# Nanobody mutations at the surface of a HicB-like antitoxin

The nanobody covers a largely hydrophobic patch of strands and loops, bordered by acidic side chains and the end of a helix, on a HicB-like antitoxin domain-containing protein from Lactobacillaceae. All structures and outcomes described here are computed predictions, and none has been tested experimentally.

Target sequence: MSKTKIVVYPAVFIQDIETQTFTIIFPDIPSAISQADTLGDALVNAEEVLGLMLYDEAALPTPSSAEKVQQAYPHDRVQLVAVDLIKAAKTVTKPLVKKNTTIPADLAREASERGINFSAVLTQALKRELEKA

Starting nanobody (VHH) sequence: QLQLQESGPGLVKPSETLSLTCTVSGGSVLSKHASLGWIRQPPGKGLEWIGHILHQRRTFYNPSLENRVTISVDTSKNQFSLKLSSVTAADTAVYYCARQDFSLKGFDHRGQGTLVTVSS

Backbone model:
Amino acid sequence: MSKTKIVVYPAVFIQDIETQTFTIIFPDIPSAISQADTLGDALVNAEEVLGLMLYDEAALPTPSSAEKVQQAYPHDRVQLVAVDLIKAAKTVTKPLVKKNTTIPADLAREASERGINFSAVLTQALKRELEKA
Amino acid sequence: QLQLQESGPGLVKPSETLSLTCTVSGGSVLSKHASLGWIRQPPGKGLEWIGHILHQRRTFYNPSLENRVTISVDTSKNQFSLKLSSVTAADTAVYYCARQDFSLKGFDHRGQGTLVTVSS
């Protein structure tokens, strides 16, 4: 039996006058920002970033109404964006490989106290290293 | 390379305004490919976006704070700033300035962070 968890949030699509590209933001999820060259891609990217930011969140923010958001952004396109968080989790959580490593204990403690996600930081650092020749 | 550094008072009295500045070096404070913003982490809690400013100086604030937040930019000094008015003890946190490239999840550059304590 297939489970779903559909959530809906208003998104603001801000078009850059010079480049004609779109920036997508979610007022209720300030970390959810994306960009696309066309409105069609912006709609796709909005769903993707919404799922990316929420798939592993224990407490979901309460969505604002699209009407309130439109009043705050009267010159931008505002649309409801839906995502299935169960599907998003499967898409984002690719097969993981456990790698044991050792880091200084005081660094690990400070990072934990700051709420730093160790795996996310390591993944980002590895991506940057792999982009080097 | 691109570096962000926070500056400002570490102690603010309740009801006053918290004011921080972020100095950007190794790149421009405004970019068509990224937003700039402020994040905070209250003791024992996760990171919370306060707000961000886009290259056209368009601002977007966390709704829970938006009546009290102003983010502005000074391109001549390559800096941007945070003002949070009417602070209370709940605003005690480590504050970070951050940059988020639009092609990446999360922020790609973050300052060292500065503790701001709200105390009478």

Residues are numbered sequentially along each chain, not by an antibody scheme. Each mutation is made in the binder's current lead, initially the starting sequence, and judged against it.

## CDR3 and CDR2 side chains

Leu104Lys replaces a CDR3 leucine that has no stable contact with the target. Predicted affinity is essentially unchanged, and the mutation is not kept. The lysine only grazes target Leu52 and Met53. The binder shifts, bringing its His52 against target Pro30 and letting its Gln100 hydrogen-bond to the backbone of target Ser31, without evident net benefit.

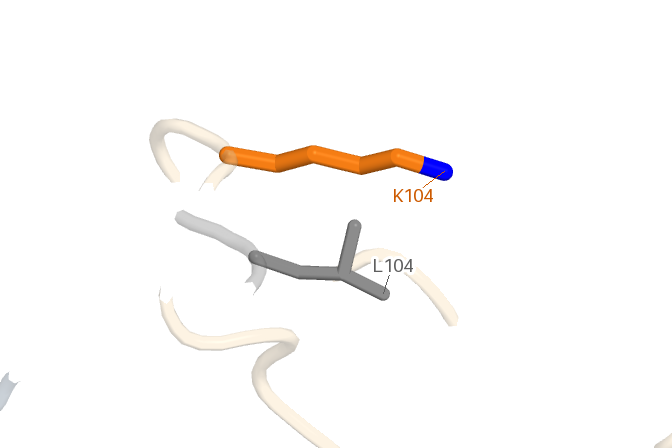
Leu104Lys, with the old side chain gray and the new one orange; target residues, blue in close-ups, are too distant to be drawn here. The close-ups each come from a single predicted structure, whose polar contacts are dashed; a bond that most other predictions lack is treated as absent in the text.

His55Tyr exchanges a CDR2 histidine that hydrogen-bonds to target Asp16. The mutant performs about as well as the current lead in silico, and histidine stays. Tyrosine finds no lasting partner, which suggests that this hydrogen bond contributes little.

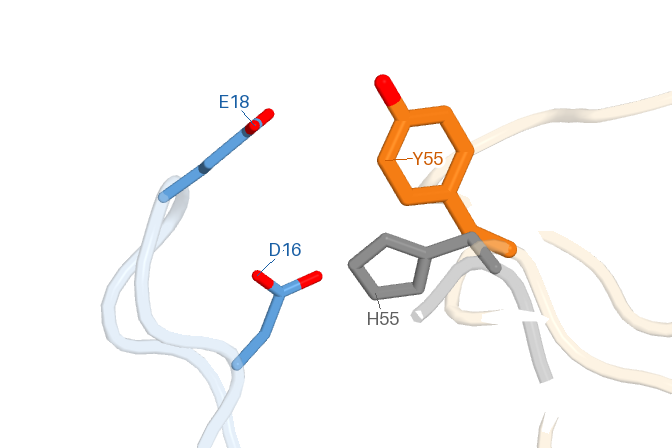
His55Tyr, shown with target Asp16 and Glu18.

Phe102Arg puts a charge in place of the CDR3 ring that rests on target Ile33 and Gln35. The change is expected to reduce affinity. No reliable binding arrangement emerges, plausibly because arginine is a poor cover for the hydrophobic side chain of target Ile33.

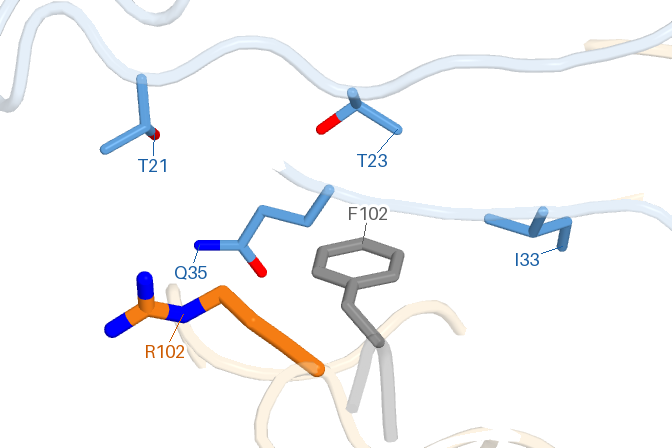
Phe102Arg laid onto the earlier design's pose, with target Thr21, Thr23, Ile33 and Gln35.

In CDR2, Phe60Arg replaces a ring lying against target Ile25, Phe26, Pro27 and Pro30. This mutant underperforms in silico. Its placement on the target is uncertain, but burying a charge among such nonpolar residues would probably be costly. Neither arginine mutation is retained.

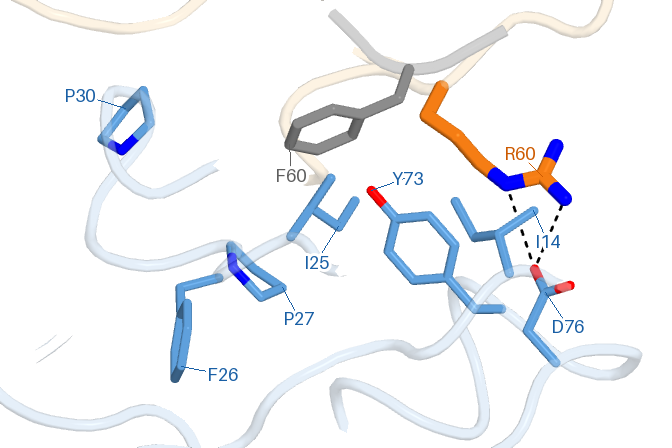
Phe60Arg, with target residues including Ile25, Phe26, Pro27 and Pro30.

## The CDR3 backbone

Ser103Gly removes a CDR3 side chain that makes no consistent target contact. The mutation is expected to enhance affinity and joins the current lead. Gly103 forms a backbone-to-backbone hydrogen bond with target Ile33, perhaps because glycine's flexibility lets the loop settle along the strand. The binder also gains a backbone hydrogen bond from Lys32 to target Gln35, while its His52 and Pro63 meet target Pro30 and Asp28, respectively.

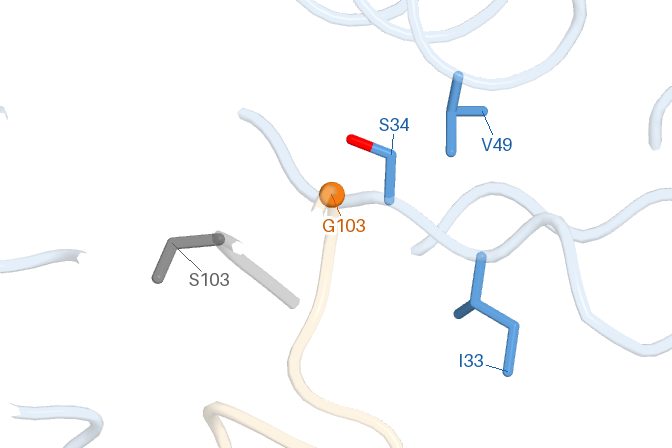
Ser103Gly, with the old binder laid onto the new pose beside target Ile33, Ser34 and Val49.

Leu104Pro alters the adjacent residue, which now brushes target Leu52 and Met53. Predicted affinity falls, and leucine is kept. The modelled complex is poorly defined. Proline restricts the backbone and lacks an amide hydrogen, so it may distort the loop beside binder Gly103.

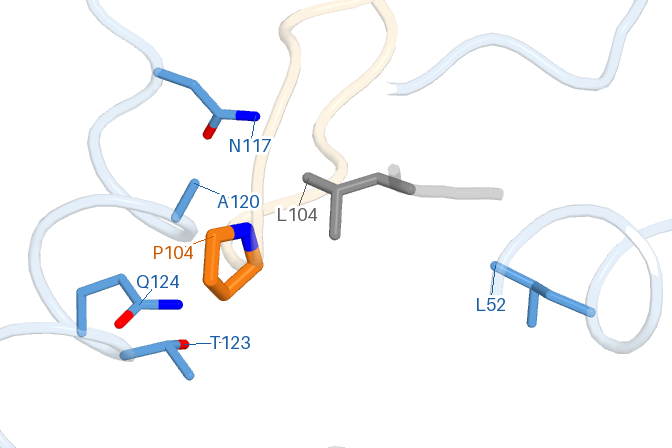
Leu104Pro laid onto the earlier design's pose, with target residues including Leu52, Ala120 and Gln124.

Gly103Val adds a branched side chain to the residue whose backbone pairs with target Ile33. In silico, the mutant underperforms the current lead, so glycine stays. Valine holds no steady contact and the binder shifts. Its Phe60 trades target Ile33 for Ile14 and Tyr73, its Lys105 gains a salt bridge to target Glu48, and contacts with target Thr23 and Asp28 are lost. As with serine, a side chain here seems to hinder close backbone pairing.

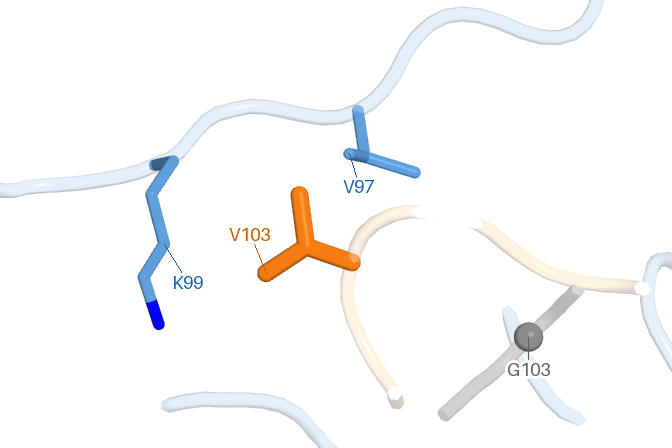
Gly103Val, with the old binder laid onto the new pose beside target Val97 and Lys99.

## CDR1 and the CDR3 side chains

Ser35Val enlarges a CDR1 residue that lies just within reach of target Ile33. A large reduction in affinity is expected, and the mutant is set aside. It has no dependable pose. So light a contact hardly explains the loss, although valine might crowd neighbouring binder loops.

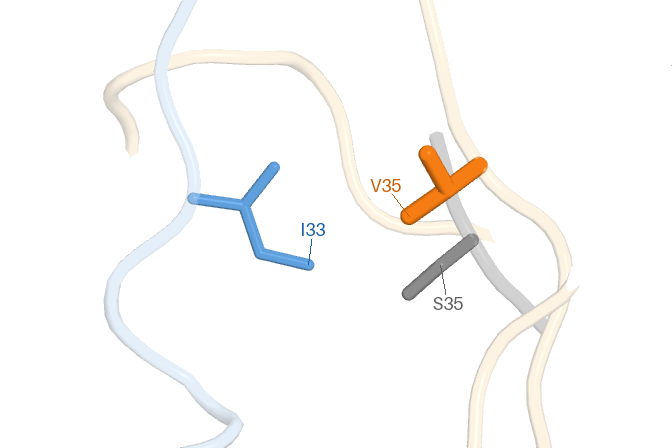
Ser35Val, shown with target Ile33.

Phe102Leu substitutes an aliphatic side chain for the CDR3 ring, which now spans target Thr23, Ile33, Ser34 and Gln35. The mutant underperforms in silico and is dropped. Leucine reaches only target Ile33 and Gln35. Binder Phe60 also moves from target Ile33 to Ile14 and Tyr73, and binder Pro63 leaves target Asp28. Hydrophobicity alone appears insufficient, with a broad ring covering these strands better.

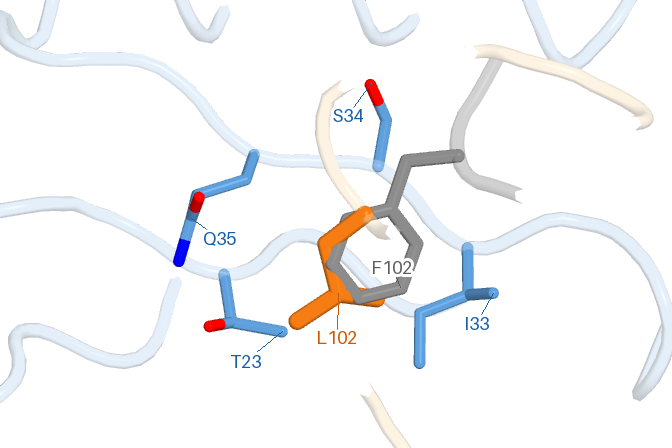
Phe102Leu, with target Thr23, Ile33, Ser34 and Gln35.

Lys105Ile replaces a CDR3 lysine that lies along target Leu52 and Met53, hydrogen-bonds to the backbone of that leucine and forms a salt bridge with target Asp56. This is expected to reduce affinity sharply, and lysine is retained. The mutant cannot be placed with confidence. Lysine probably suits this helix end because it combines a long nonpolar stem with a charged tip, whereas isoleucine can supply neither polar interaction.

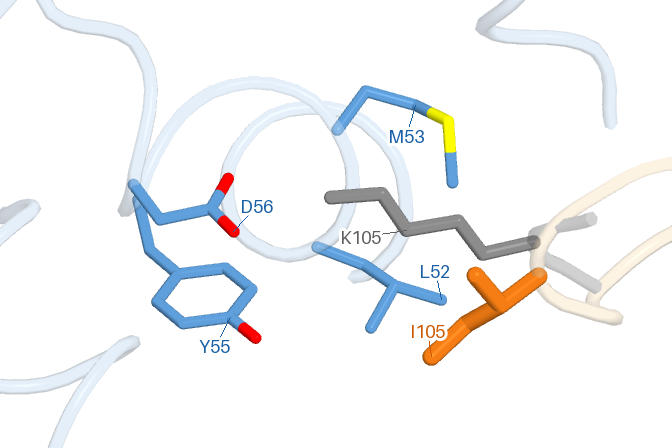
Lys105Ile, with target Leu52, Met53, Tyr55 and Asp56.

Gly27Ile introduces bulk at a CDR1 position with no persistent target contact. The mutant falls far below the current lead in silico and is not kept. No well-defined complex results, and contacts do not explain why. The loop may need a backbone shape accessible mainly to glycine.

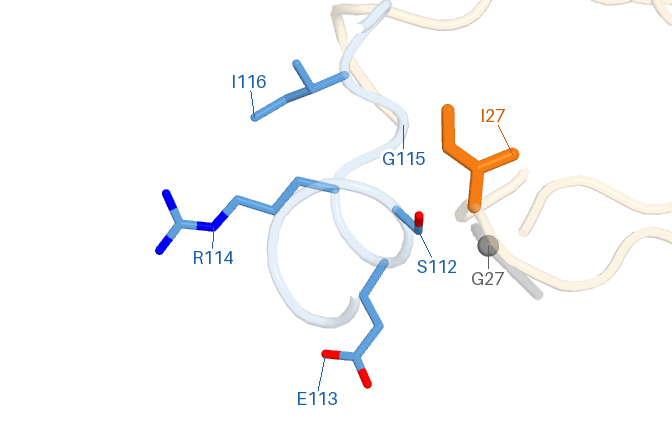
Gly27Ile laid onto the earlier design's pose, with target Ser112 through Ile116.

Phe102Tyr adds a hydroxyl to the CDR3 ring covering target Thr23, Ile33, Ser34 and Gln35. The mutant outperforms the current lead in silico and replaces it. Tyrosine covers the same residues, while the binder shifts so that its Trp49 leaves target Ser31 and its His52 and Asn62 leave target Pro30. Together with the arginine and leucine results, this suggests a preference for an aromatic ring, but the contacts do not account for tyrosine's advantage.

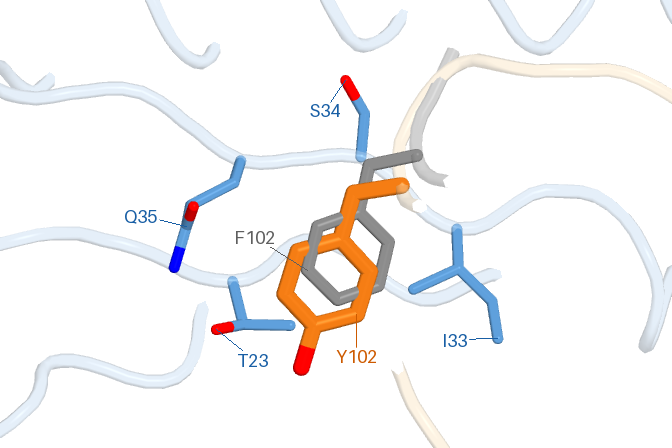
Phe102Tyr, with target Thr23, Ile33, Ser34 and Gln35.

## Across the CDR2 and CDR3 face

Gln56Tyr changes a CDR2 residue that sits against target Asp16. Affinity is expected to drop, so glutamine remains. Tyrosine keeps that contact, reaches target Ile14 and hydrogen-bonds to target Thr23. In the shifted pose, binder Lys105 gains a hydrogen bond to the backbone of target Leu52, but target Ile33 loses both its packing with binder Phe60 and its backbone bond with binder Gly103. These losses may outweigh the added contacts.

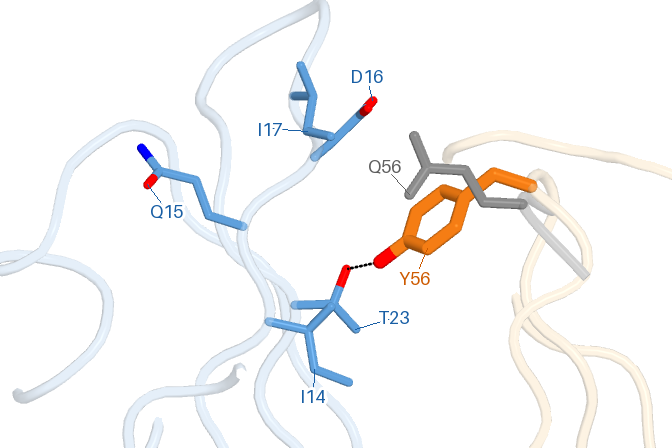
Gln56Tyr, with target residues including Ile14, Asp16 and Thr23.

Arg99Lys conserves the charge at the base of CDR3, where arginine has no regular partner on the target. The mutant underperforms by a wide margin in silico and is discarded. Its binding mode is unresolved, and direct contacts offer no explanation. Arginine may support the loop through interactions within the binder that lysine cannot reproduce.

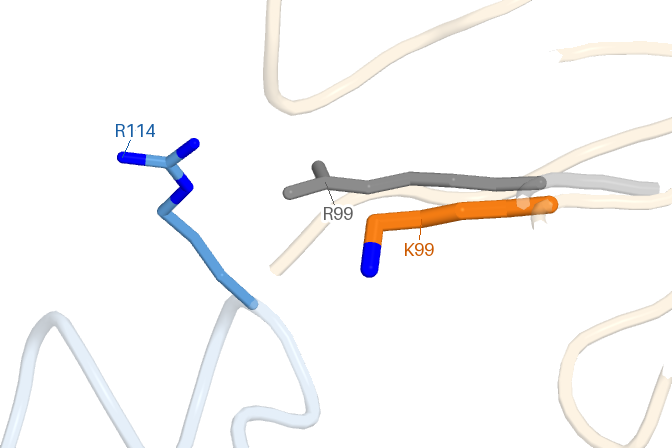
Arg99Lys laid onto the earlier design's pose, with target Arg114.

Leu104Lys is now tested alongside binder Tyr102 and Gly103, with the leucine lightly touching target Leu52 and Met53. Here it is expected to enhance affinity and is carried forward. Lysine touches the same residues just as lightly, while binder Trp49 and Asn62 regain target Ser31 and Pro30, respectively. Because the same mutation is neutral in the starting sequence, its benefit probably depends on the altered loop and may be indirect.

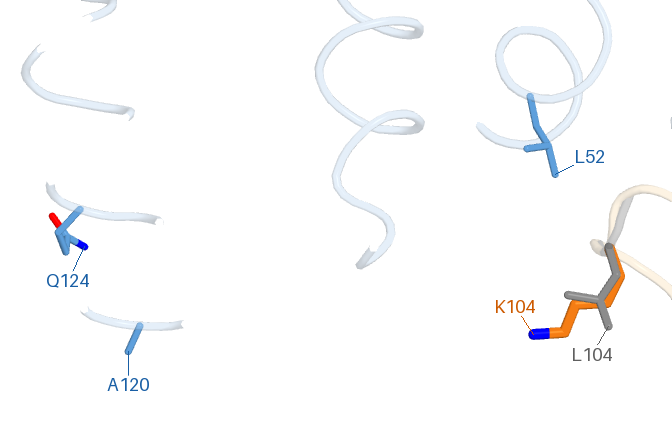
Leu104Lys, with target Leu52, Ala120 and Gln124.

Phe60Ile puts a smaller hydrophobic side chain in place of the CDR2 ring, which now contacts target Ile25, Pro30 and Ile33. This mutant outperforms in silico and becomes the current lead. Isoleucine keeps target Ile25 and Pro30. Binder His52 gains target Ser31 and binder Pro63 gains target Asp28 and Pro30, although binder Tyr102 loses target Thr23. Unlike arginine, isoleucine preserves the nonpolar match, and its smaller size may let neighbouring residues approach the target loop.

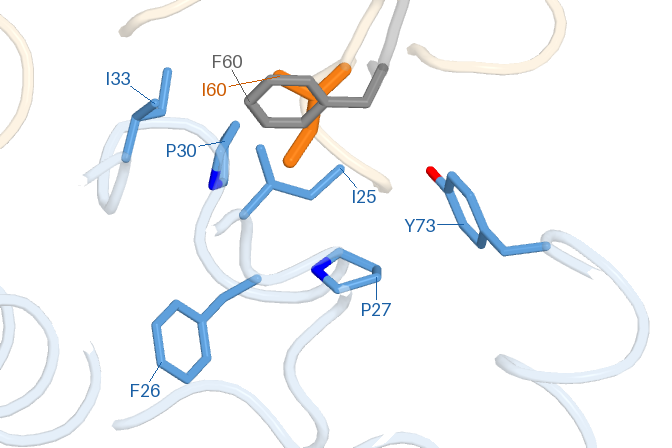
Phe60Ile, with target residues including Ile25, Pro30 and Ile33.

## The whole interface

The best design overall is Phe60Ile + Phe102Tyr + Ser103Gly + Leu104Lys. It far outperforms the starting nanobody in silico, and its interface is predicted with confidence.

Final sequence: QLQLQESGPGLVKPSETLSLTCTVSGGSVLSKHASLGWIRQPPGKGLEWIGHILHQRRTIYNPSLENRVTISVDTSKNQFSLKLSSVTAADTAVYYCARQDYGKKGFDHRGQGTLVTVSS

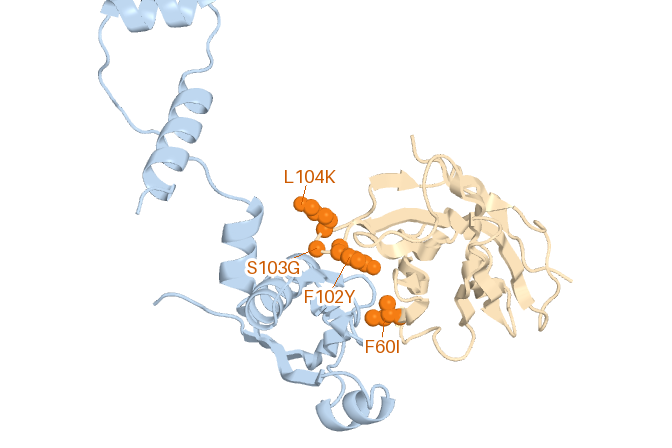
The final complex, with the target pale blue, the binder pale orange and side chains that differ from the start as orange spheres.

The predictions favor a binder that fits closely around target Ile33 and the loop containing target Pro30. In CDR3, this means an aromatic ring at position 102, preferably tyrosine, and glycine at 103 for backbone pairing. Lysine is favored at binder position 105, where it spans target Leu52 and Met53 and reaches target Asp56, and at 104 once Tyr102 and Gly103 are present. In CDR2, position 60 does best with a compact hydrophobic side chain against target Ile25 and Pro30. Glutamine is preferred to tyrosine at 56, while 55 accepts histidine or tyrosine. Binder Arg58 forms a modelled salt bridge with target Asp76, though its contribution is untested.

The predictions disfavor arginine at binder positions 60 and 102, leucine at 102, valine at 103, proline at 104 and especially isoleucine at 105. They also favor preserving binder Gly27, Ser35 and Arg99, which make little or no target contact but where the substitutions tried carry large computed penalties.